The target was a bacterial tail fiber assembly protein.

Target sequence: MKAYQFNEDTGLYEGEIFADSATLASVGGVTTVAPPEYGAGQVPVFDTTAQQWELLPVAIARQLLLGRRQ

Starting nanobody, numbered sequentially along the chain: QVQLQESGGGLVQPGGSLRLSCAASGFNVRDDAMSWVRQAPGEGREWVSSIWDEDDSTYYADSVKGRFTIARDNVKNTLYLLMDSLKSDDTAVYYCARTTLGSGGRFRFYWGQGTQVTVSS

Predicted structure:
Amino acid sequence: MKAYQFNEDTGLYEGEIFADSATLASVGGVTTVAPPEYGAGQVPVFDTTAQQWELLPVAIARQLLLGRRQ
Amino acid sequence: QVQLQESGGGLVQPGGSLRLSCAASGFNVRDDAMSWVRQAPGEGREWVSSIWDEDDSTYYADSVKGRFTIARDNVKNTLYLLMDSLKSDDTAVYYCARTTLGSGGRFRFYWGQGTQVTVSS
């Protein structure tokens, strides 16, 4: 079955994965919820609390990850 | 605690204009990444626009570029979405969102309750 990977620390989308349901239940950082369509300059981020994807401009995600504004 | 409250939605004719507001409390809108996201009936959420305070950089989805303007008023601690040249495709509930990065490197999202925009054809 098809599932979608996200980074367990940040929530950033990491691509599709194909495995049986037992294997998917045993790994972290996967969801069966598909990310929304997104364009260049955008990145899906999985909100594990809400169990849904959100989109951010890549520039904003990069700025938040590389170093917070003082 | 963080709270976001949208307002300014309503019924408008195609070609019309609206200004949405998002009153924020518990943080300063100038300090965080702020976004507008919309959801039409039976559809997933669609990112609309973001603003980041580094140099007031603004970002827009292709579907709204040139028609919508994101802005903020740091005195009133309020985020705005100025919508011009509205089309029926813009009909949706519009949400205000705040995004931060927590100490573990995890993005955190804070949402308002939404305001309905209806563009009648």

All structures and binding effects described here were predicted by computation, and none was measured in the laboratory.

The first design combined Ala33→Pro + Thr99→Ile + Phe107→Ile, and its predicted engagement with the target intensified. In CDR1, Pro33 settled against target Ile60 and Leu64, which alanine had only grazed. In CDR3, Ile99 kept the contact with target Leu56, now through a wholly nonpolar side chain. Ile107 touched less of the target than phenylalanine had but formed a backbone hydrogen bond with its Thr10, while binder Asp53 gained a salt bridge to target Arg68. No single change could be credited from this design, which became the parent.

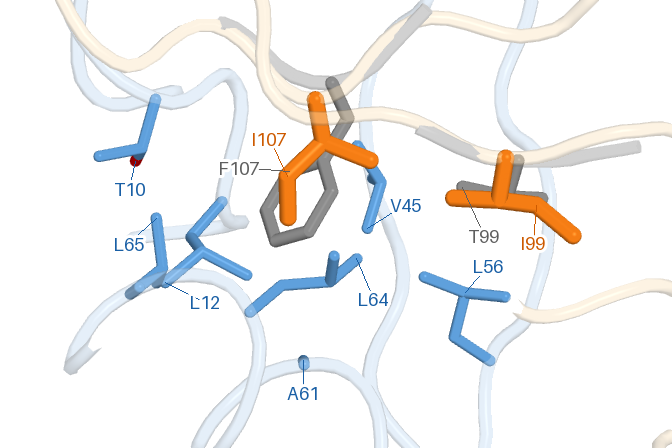
Phe107→Ile and Thr99→Ile near target Thr10, Val45 and Leu56, with old side chains in gray, new ones in orange and target residues in blue. Only one of the repeated predictions is pictured each time, with dashes for its possible hydrogen bonds; some don't hold up in repeat predictions, and the text doesn't count them.

For Asp31→Pro, in CDR1, the computed binding outlook was negative. Aspartate had made no lasting contact, and proline merely brushed target Arg69. The salt bridge from binder Asp53 to target Arg68 disappeared, perhaps because proline constrained the neighboring loops. The parent was kept.

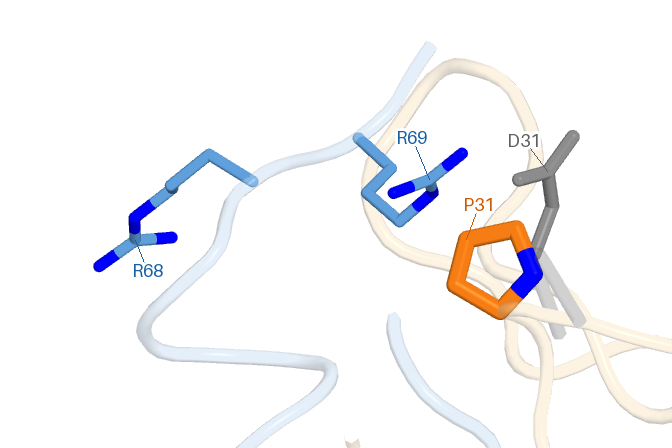
Asp31→Pro near target Arg68 and Arg69.

Ser50→Gly, in CDR2, rendered the modelled binder far less sticky toward the target. Serine had rested against target Pro57, whereas the glycine variant could not be placed reliably. Removing the side chain may have left a gap or loosened the backbone, and serine was retained.

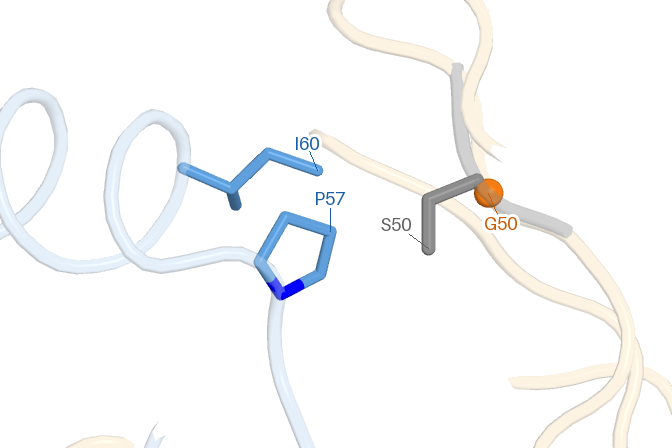
Ser50→Gly beside target Pro57 and Ile60.

Ile99→Trp + Thr100→Met + Gly105→His was predicted to hinder binding severely. In the parent, Ile99 lay against target Leu56, while the other two CDR3 residues only skimmed the surface. With all three enlarged, no credible complex emerged. Crowding was a plausible cause, though not traceable to one position, and the changes were dropped.

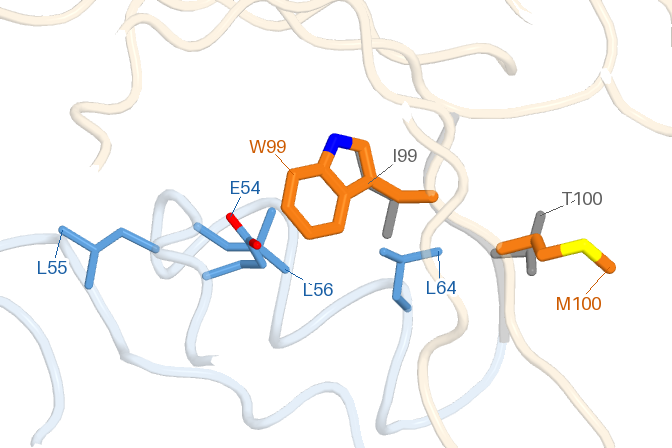
Ile99→Trp and Thr100→Met near target Leu56 and Leu64.

With Arg106→Tyr, in CDR3, predicted engagement strengthened. Arginine had donated a hydrogen bond to the backbone of target Glu8. Tyrosine instead lay against target Phe6 and the loop from Glu8 to Gly11, kept the backbone bond with Asp9, and hydrogen-bonded to the backbone of Phe46. A broad ring with a polar tip apparently suited this site well enough to outweigh losses elsewhere, including the salt bridge to target Arg68. This design became the parent.

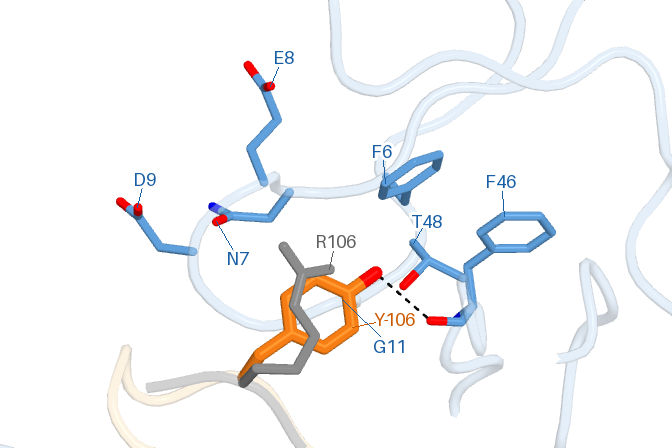
Arg106→Tyr among target Phe6, Glu8, Asp9 and Phe46.

The modelled outlook for Ser50→Ile was strongly negative. Isoleucine met target Ile60 in place of Pro57, the binder shifted, and its Pro33 lost contact with target Ile60 and Leu64. Taken with the glycine result, this suggested that position 50 needed a side chain but had room only for a small one. Serine again stayed.

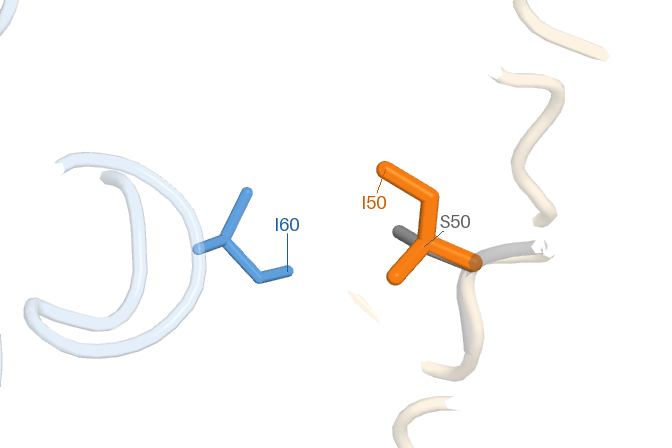
Ser50→Ile beside target Ile60, with the old binder laid onto the new pose.

Trp52→Ile, in CDR2, left the binder about as sticky as the parent in the prediction. Tryptophan had covered Ile60, Gln63 and Leu64 on the target helix, and isoleucine exchanged Leu64 for Ala59. Binder Ile107 picked up target Leu64, and binder Asp53 hydrogen-bonded to target Gln63, possibly compensating for the missing ring. The parent was unchanged.

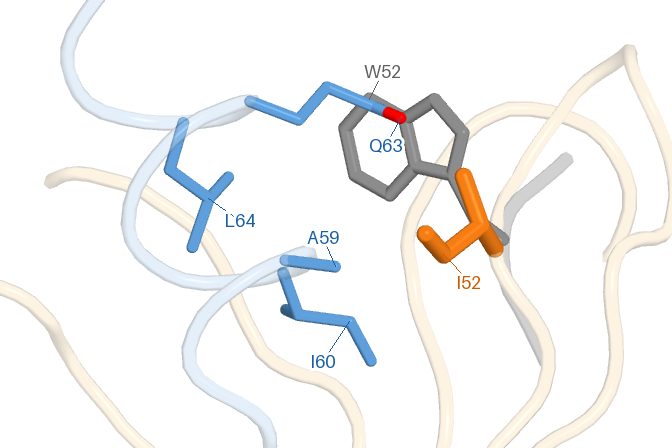
Trp52→Ile against target Ala59, Ile60, Gln63 and Leu64.

For this binder, Tyr106→Phe was expected to hinder binding. Phenylalanine preserved the packing along the target loop and even reached its Thr48, but lost the hydrogen bond to the backbone of target Phe46. Since the two side chains differ only by a hydroxyl, that bond probably contributed to the advantage of tyrosine, which was kept.

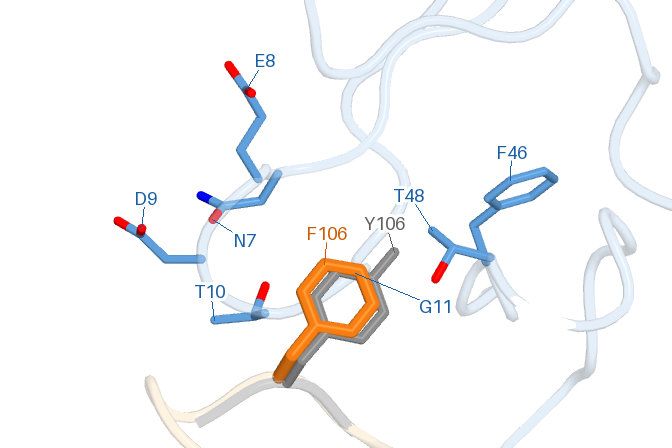
Tyr106→Phe near target Asp9, Phe46 and Thr48.

The Pro33→Tyr + Trp52→His + Tyr106→Lys variant's computed engagement faded sharply, leaving no dependable bound structure. The changes altered two residues on the target helix and removed the ring lying along the target loop. Their separate effects could not be resolved, and none was carried forward.

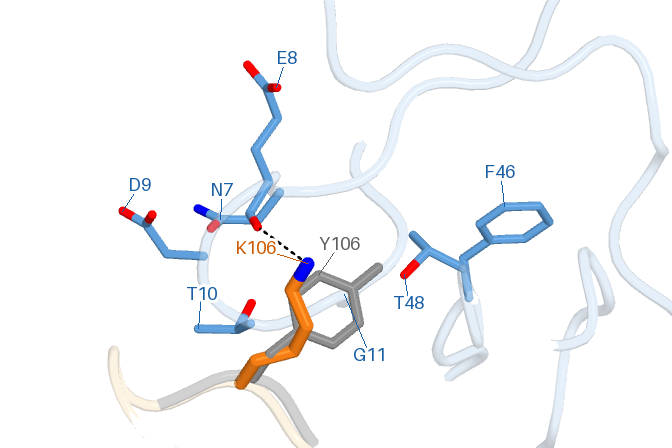
Tyr106→Lys near target Glu8, Asp9, Thr10 and Phe46.

For Arg30→Gly + Asp53→Ala, the predicted outlook was neutral. Neither position, in CDR1 and CDR2 respectively, held a persistent target contact before or after, which may explain why both charges were dispensable. Binder Ile107 gained a contact with target Ala61, but the parent was not replaced.

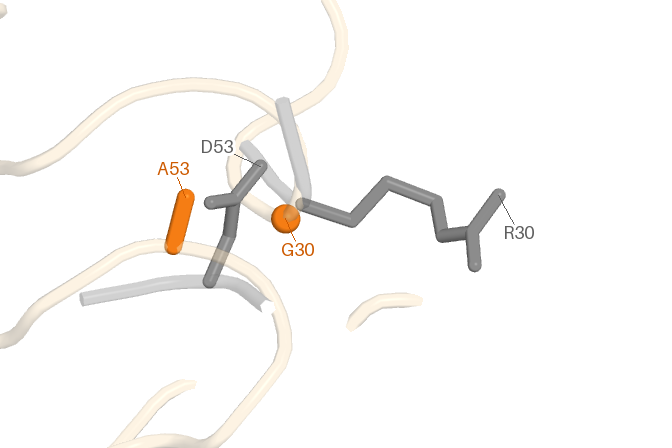
Arg30→Gly and Asp53→Ala, with no target residue close enough to be drawn.

Phe109→Asn, in CDR3, made the modelled binder much less sticky. The ring had lain against Val45 and Glu54 on the target's strands, and without it no convincing binding arrangement was found. A small polar amide was presumably a poor cover for the valine, and phenylalanine remained.

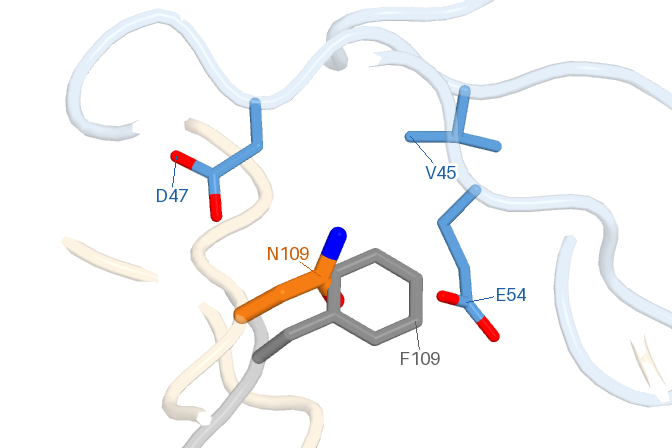
Phe109→Asn near target Val45, Asp47 and Glu54.

Pro33→Leu + Leu101→Phe + Ile107→Leu was computed to hinder binding greatly. Positions 33 and 101 both lost target Leu64, with Phe101 lying against target Arg68 instead, and Leu107 lacked the backbone bond to target Thr10. The binder shifted, and its Tyr106 lost the backbone bond to target Asp9. All three replacements were hydrophobic, so shape seemed to matter beyond nonpolar character alone. The design was set aside.

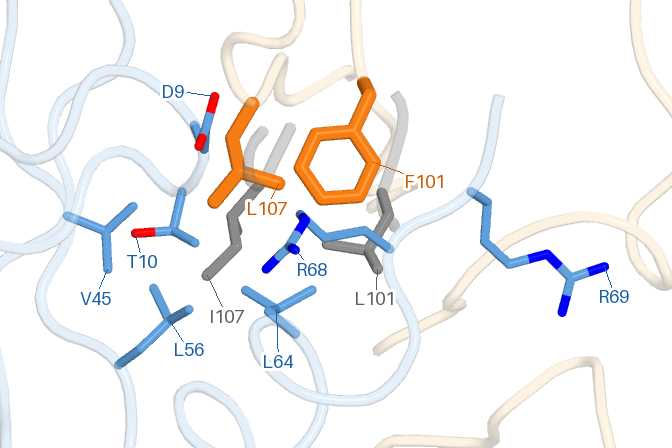
Ile107→Leu and Leu101→Phe among target Thr10, Val45, Leu64 and Arg68.

With Ile107→Phe, which restored the starting residue, predicted engagement fell steeply. The ring reached more of the target, including Leu12, Ala61, Leu64 and Leu65, but the backbone hydrogen bond to Thr10 was lost. This isolated the value of isoleucine in the current parent, where it stayed. As the leucine design had also lacked that bond, a β-branched side chain may have helped hold the backbone in position to pair with the target loop.

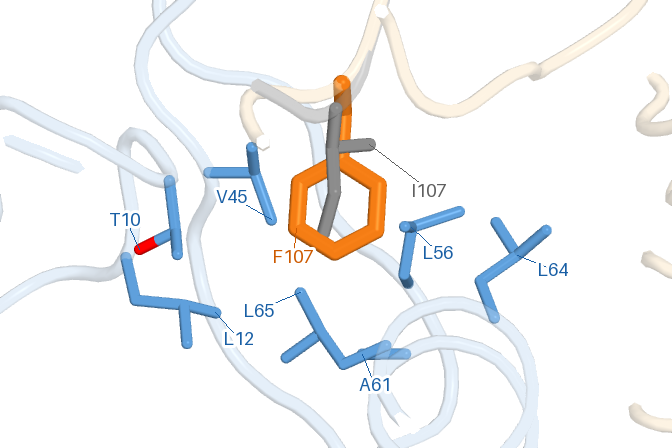
Ile107→Phe among target Thr10, Leu12, Val45, Leu56 and Leu65.

The computed outlook for Trp52→Gln + Leu101→Glu + Phe109→Arg was very poor. The original residues had covered nonpolar target side chains, including Ile60, Leu64 and Val45, and their polar or charged replacements yielded no trustworthy complex. The cost of burying such groups offered a likely explanation, and the parent stood.

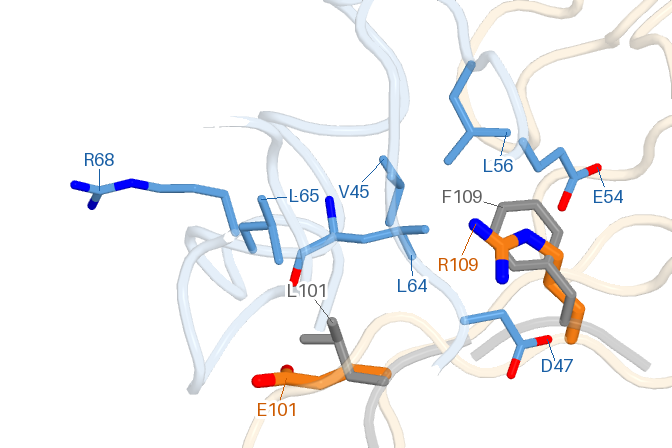
Phe109→Arg and Leu101→Glu near target Val45, Glu54 and Leu64.

Ile99→Pro + Leu101→Arg rendered the binder far less sticky in the prediction. Both positions kept their contacts and added others, including a hydrogen bond from Arg101 to the backbone of target Leu65. Further along CDR3, however, Tyr106 and Ile107 lost their bonds to target Phe46 and Thr10, and Phe109 left target Val45. The local gains apparently came at the expense of the loop's overall fit, and neither change was kept.

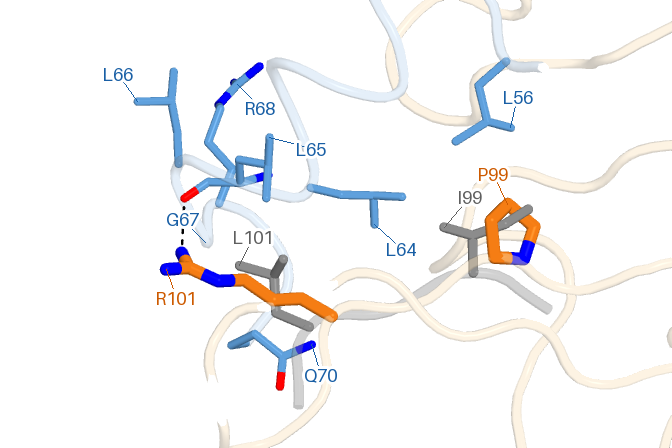
Leu101→Arg and Ile99→Pro near target Leu56, Leu64 and Leu65.

Leu101→Phe + Tyr106→Thr was expected to impair binding severely, and the binder could not be positioned with any certainty. Threonine was probably too short to span the target loop and Phe46 as tyrosine had, although replacing the leucine that lay on target Leu64 may also have contributed. The parent was retained.

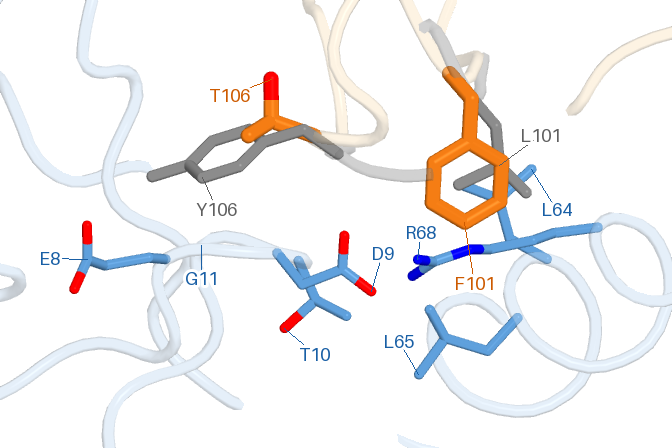
Tyr106→Thr and Leu101→Phe near target Asp9, Thr10, Leu64 and Arg68.

With Trp52→Ile + Asp53→Ala, modelled engagement intensified. Ile52 again lay against target Ala59, Ile60 and Gln63, and binder Ile107 took up target Leu64. Position 53, previously without a stable contact, now hydrogen-bonded through its backbone to target Gln63, although framework Arg45 of the binder lost its salt bridge to target Glu54. Ile52 had been neutral alone, as had Ala53 alongside Gly30, so the benefit appeared to depend on the pairing. This design became the parent.

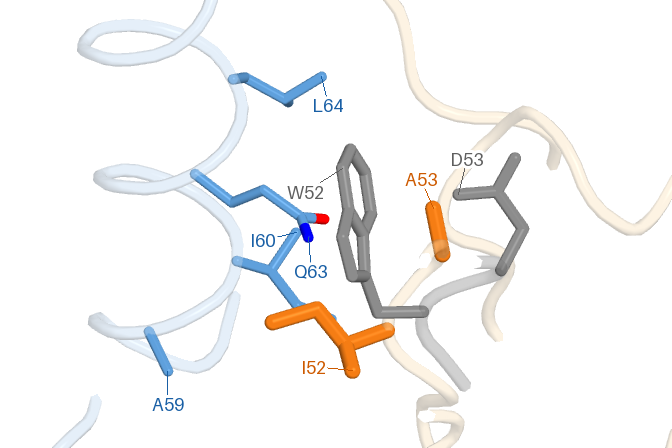
Trp52→Ile and Asp53→Ala beside target Ala59, Ile60 and Gln63.

For Phe109→Lys, the predicted outlook was strongly negative. Phenylalanine had contacted target Val45, Glu54 and Leu56, and lysine gave no reliable complex despite its potential to pair with the glutamate. As with asparagine, the loss of a broad nonpolar face was the probable cause, and the change was rejected.

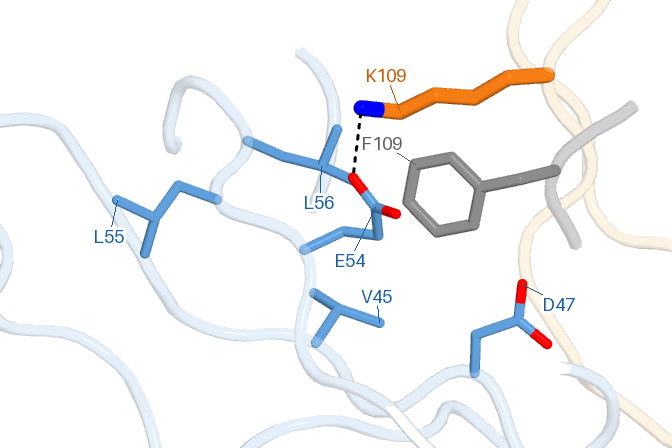
Phe109→Lys near target Val45, Glu54 and Leu56.

The best design overall carried Ala33→Pro + Trp52→Ile + Asp53→Ala + Thr99→Ile + Arg106→Tyr + Phe107→Ile. It was predicted to bind far better than the starting nanobody, with moderate confidence in the modelled interface.

Final sequence: QVQLQESGGGLVQPGGSLRLSCAASGFNVRDDPMSWVRQAPGEGREWVSSIIAEDDSTYYADSVKGRFTIARDNVKNTLYLLMDSLKSDDTAVYYCARITLGSGGYIRFYWGQGTQVTVSS

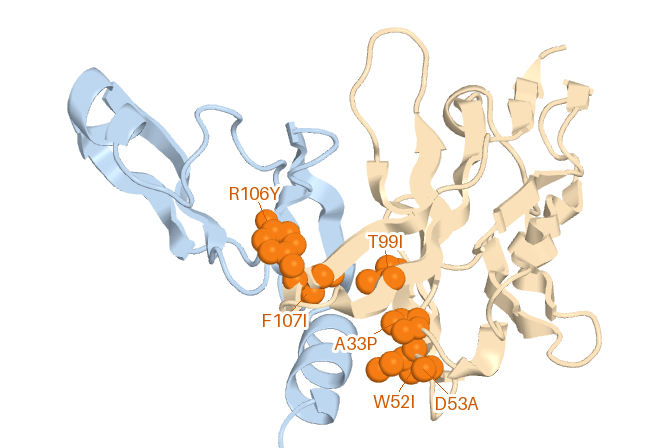
The whole final complex, with the target in pale blue, the binder in pale orange and side chains that differ from the start as orange spheres.

Overall, the predictions favored a binder anchored by three CDR3 residues: tyrosine at 106, with its ring on the target loop and a hydrogen bond to target Phe46; isoleucine at 107, with its backbone paired to target Thr10; and phenylalanine at 109, over target Val45 and Leu56. Around these they favored nonpolar side chains of modest size (Pro33, Ile52 together with Ala53, Ile99 and Leu101) facing target Leu56 and the adjoining helix, although that evidence came mostly from combined changes. At position 50, serine was preferred to both a smaller and a bulkier residue. The predictions disfavored polar or charged replacements at 109, proline at 31, and additional packing gained at the cost of the CDR3 hydrogen bonds to the target backbone.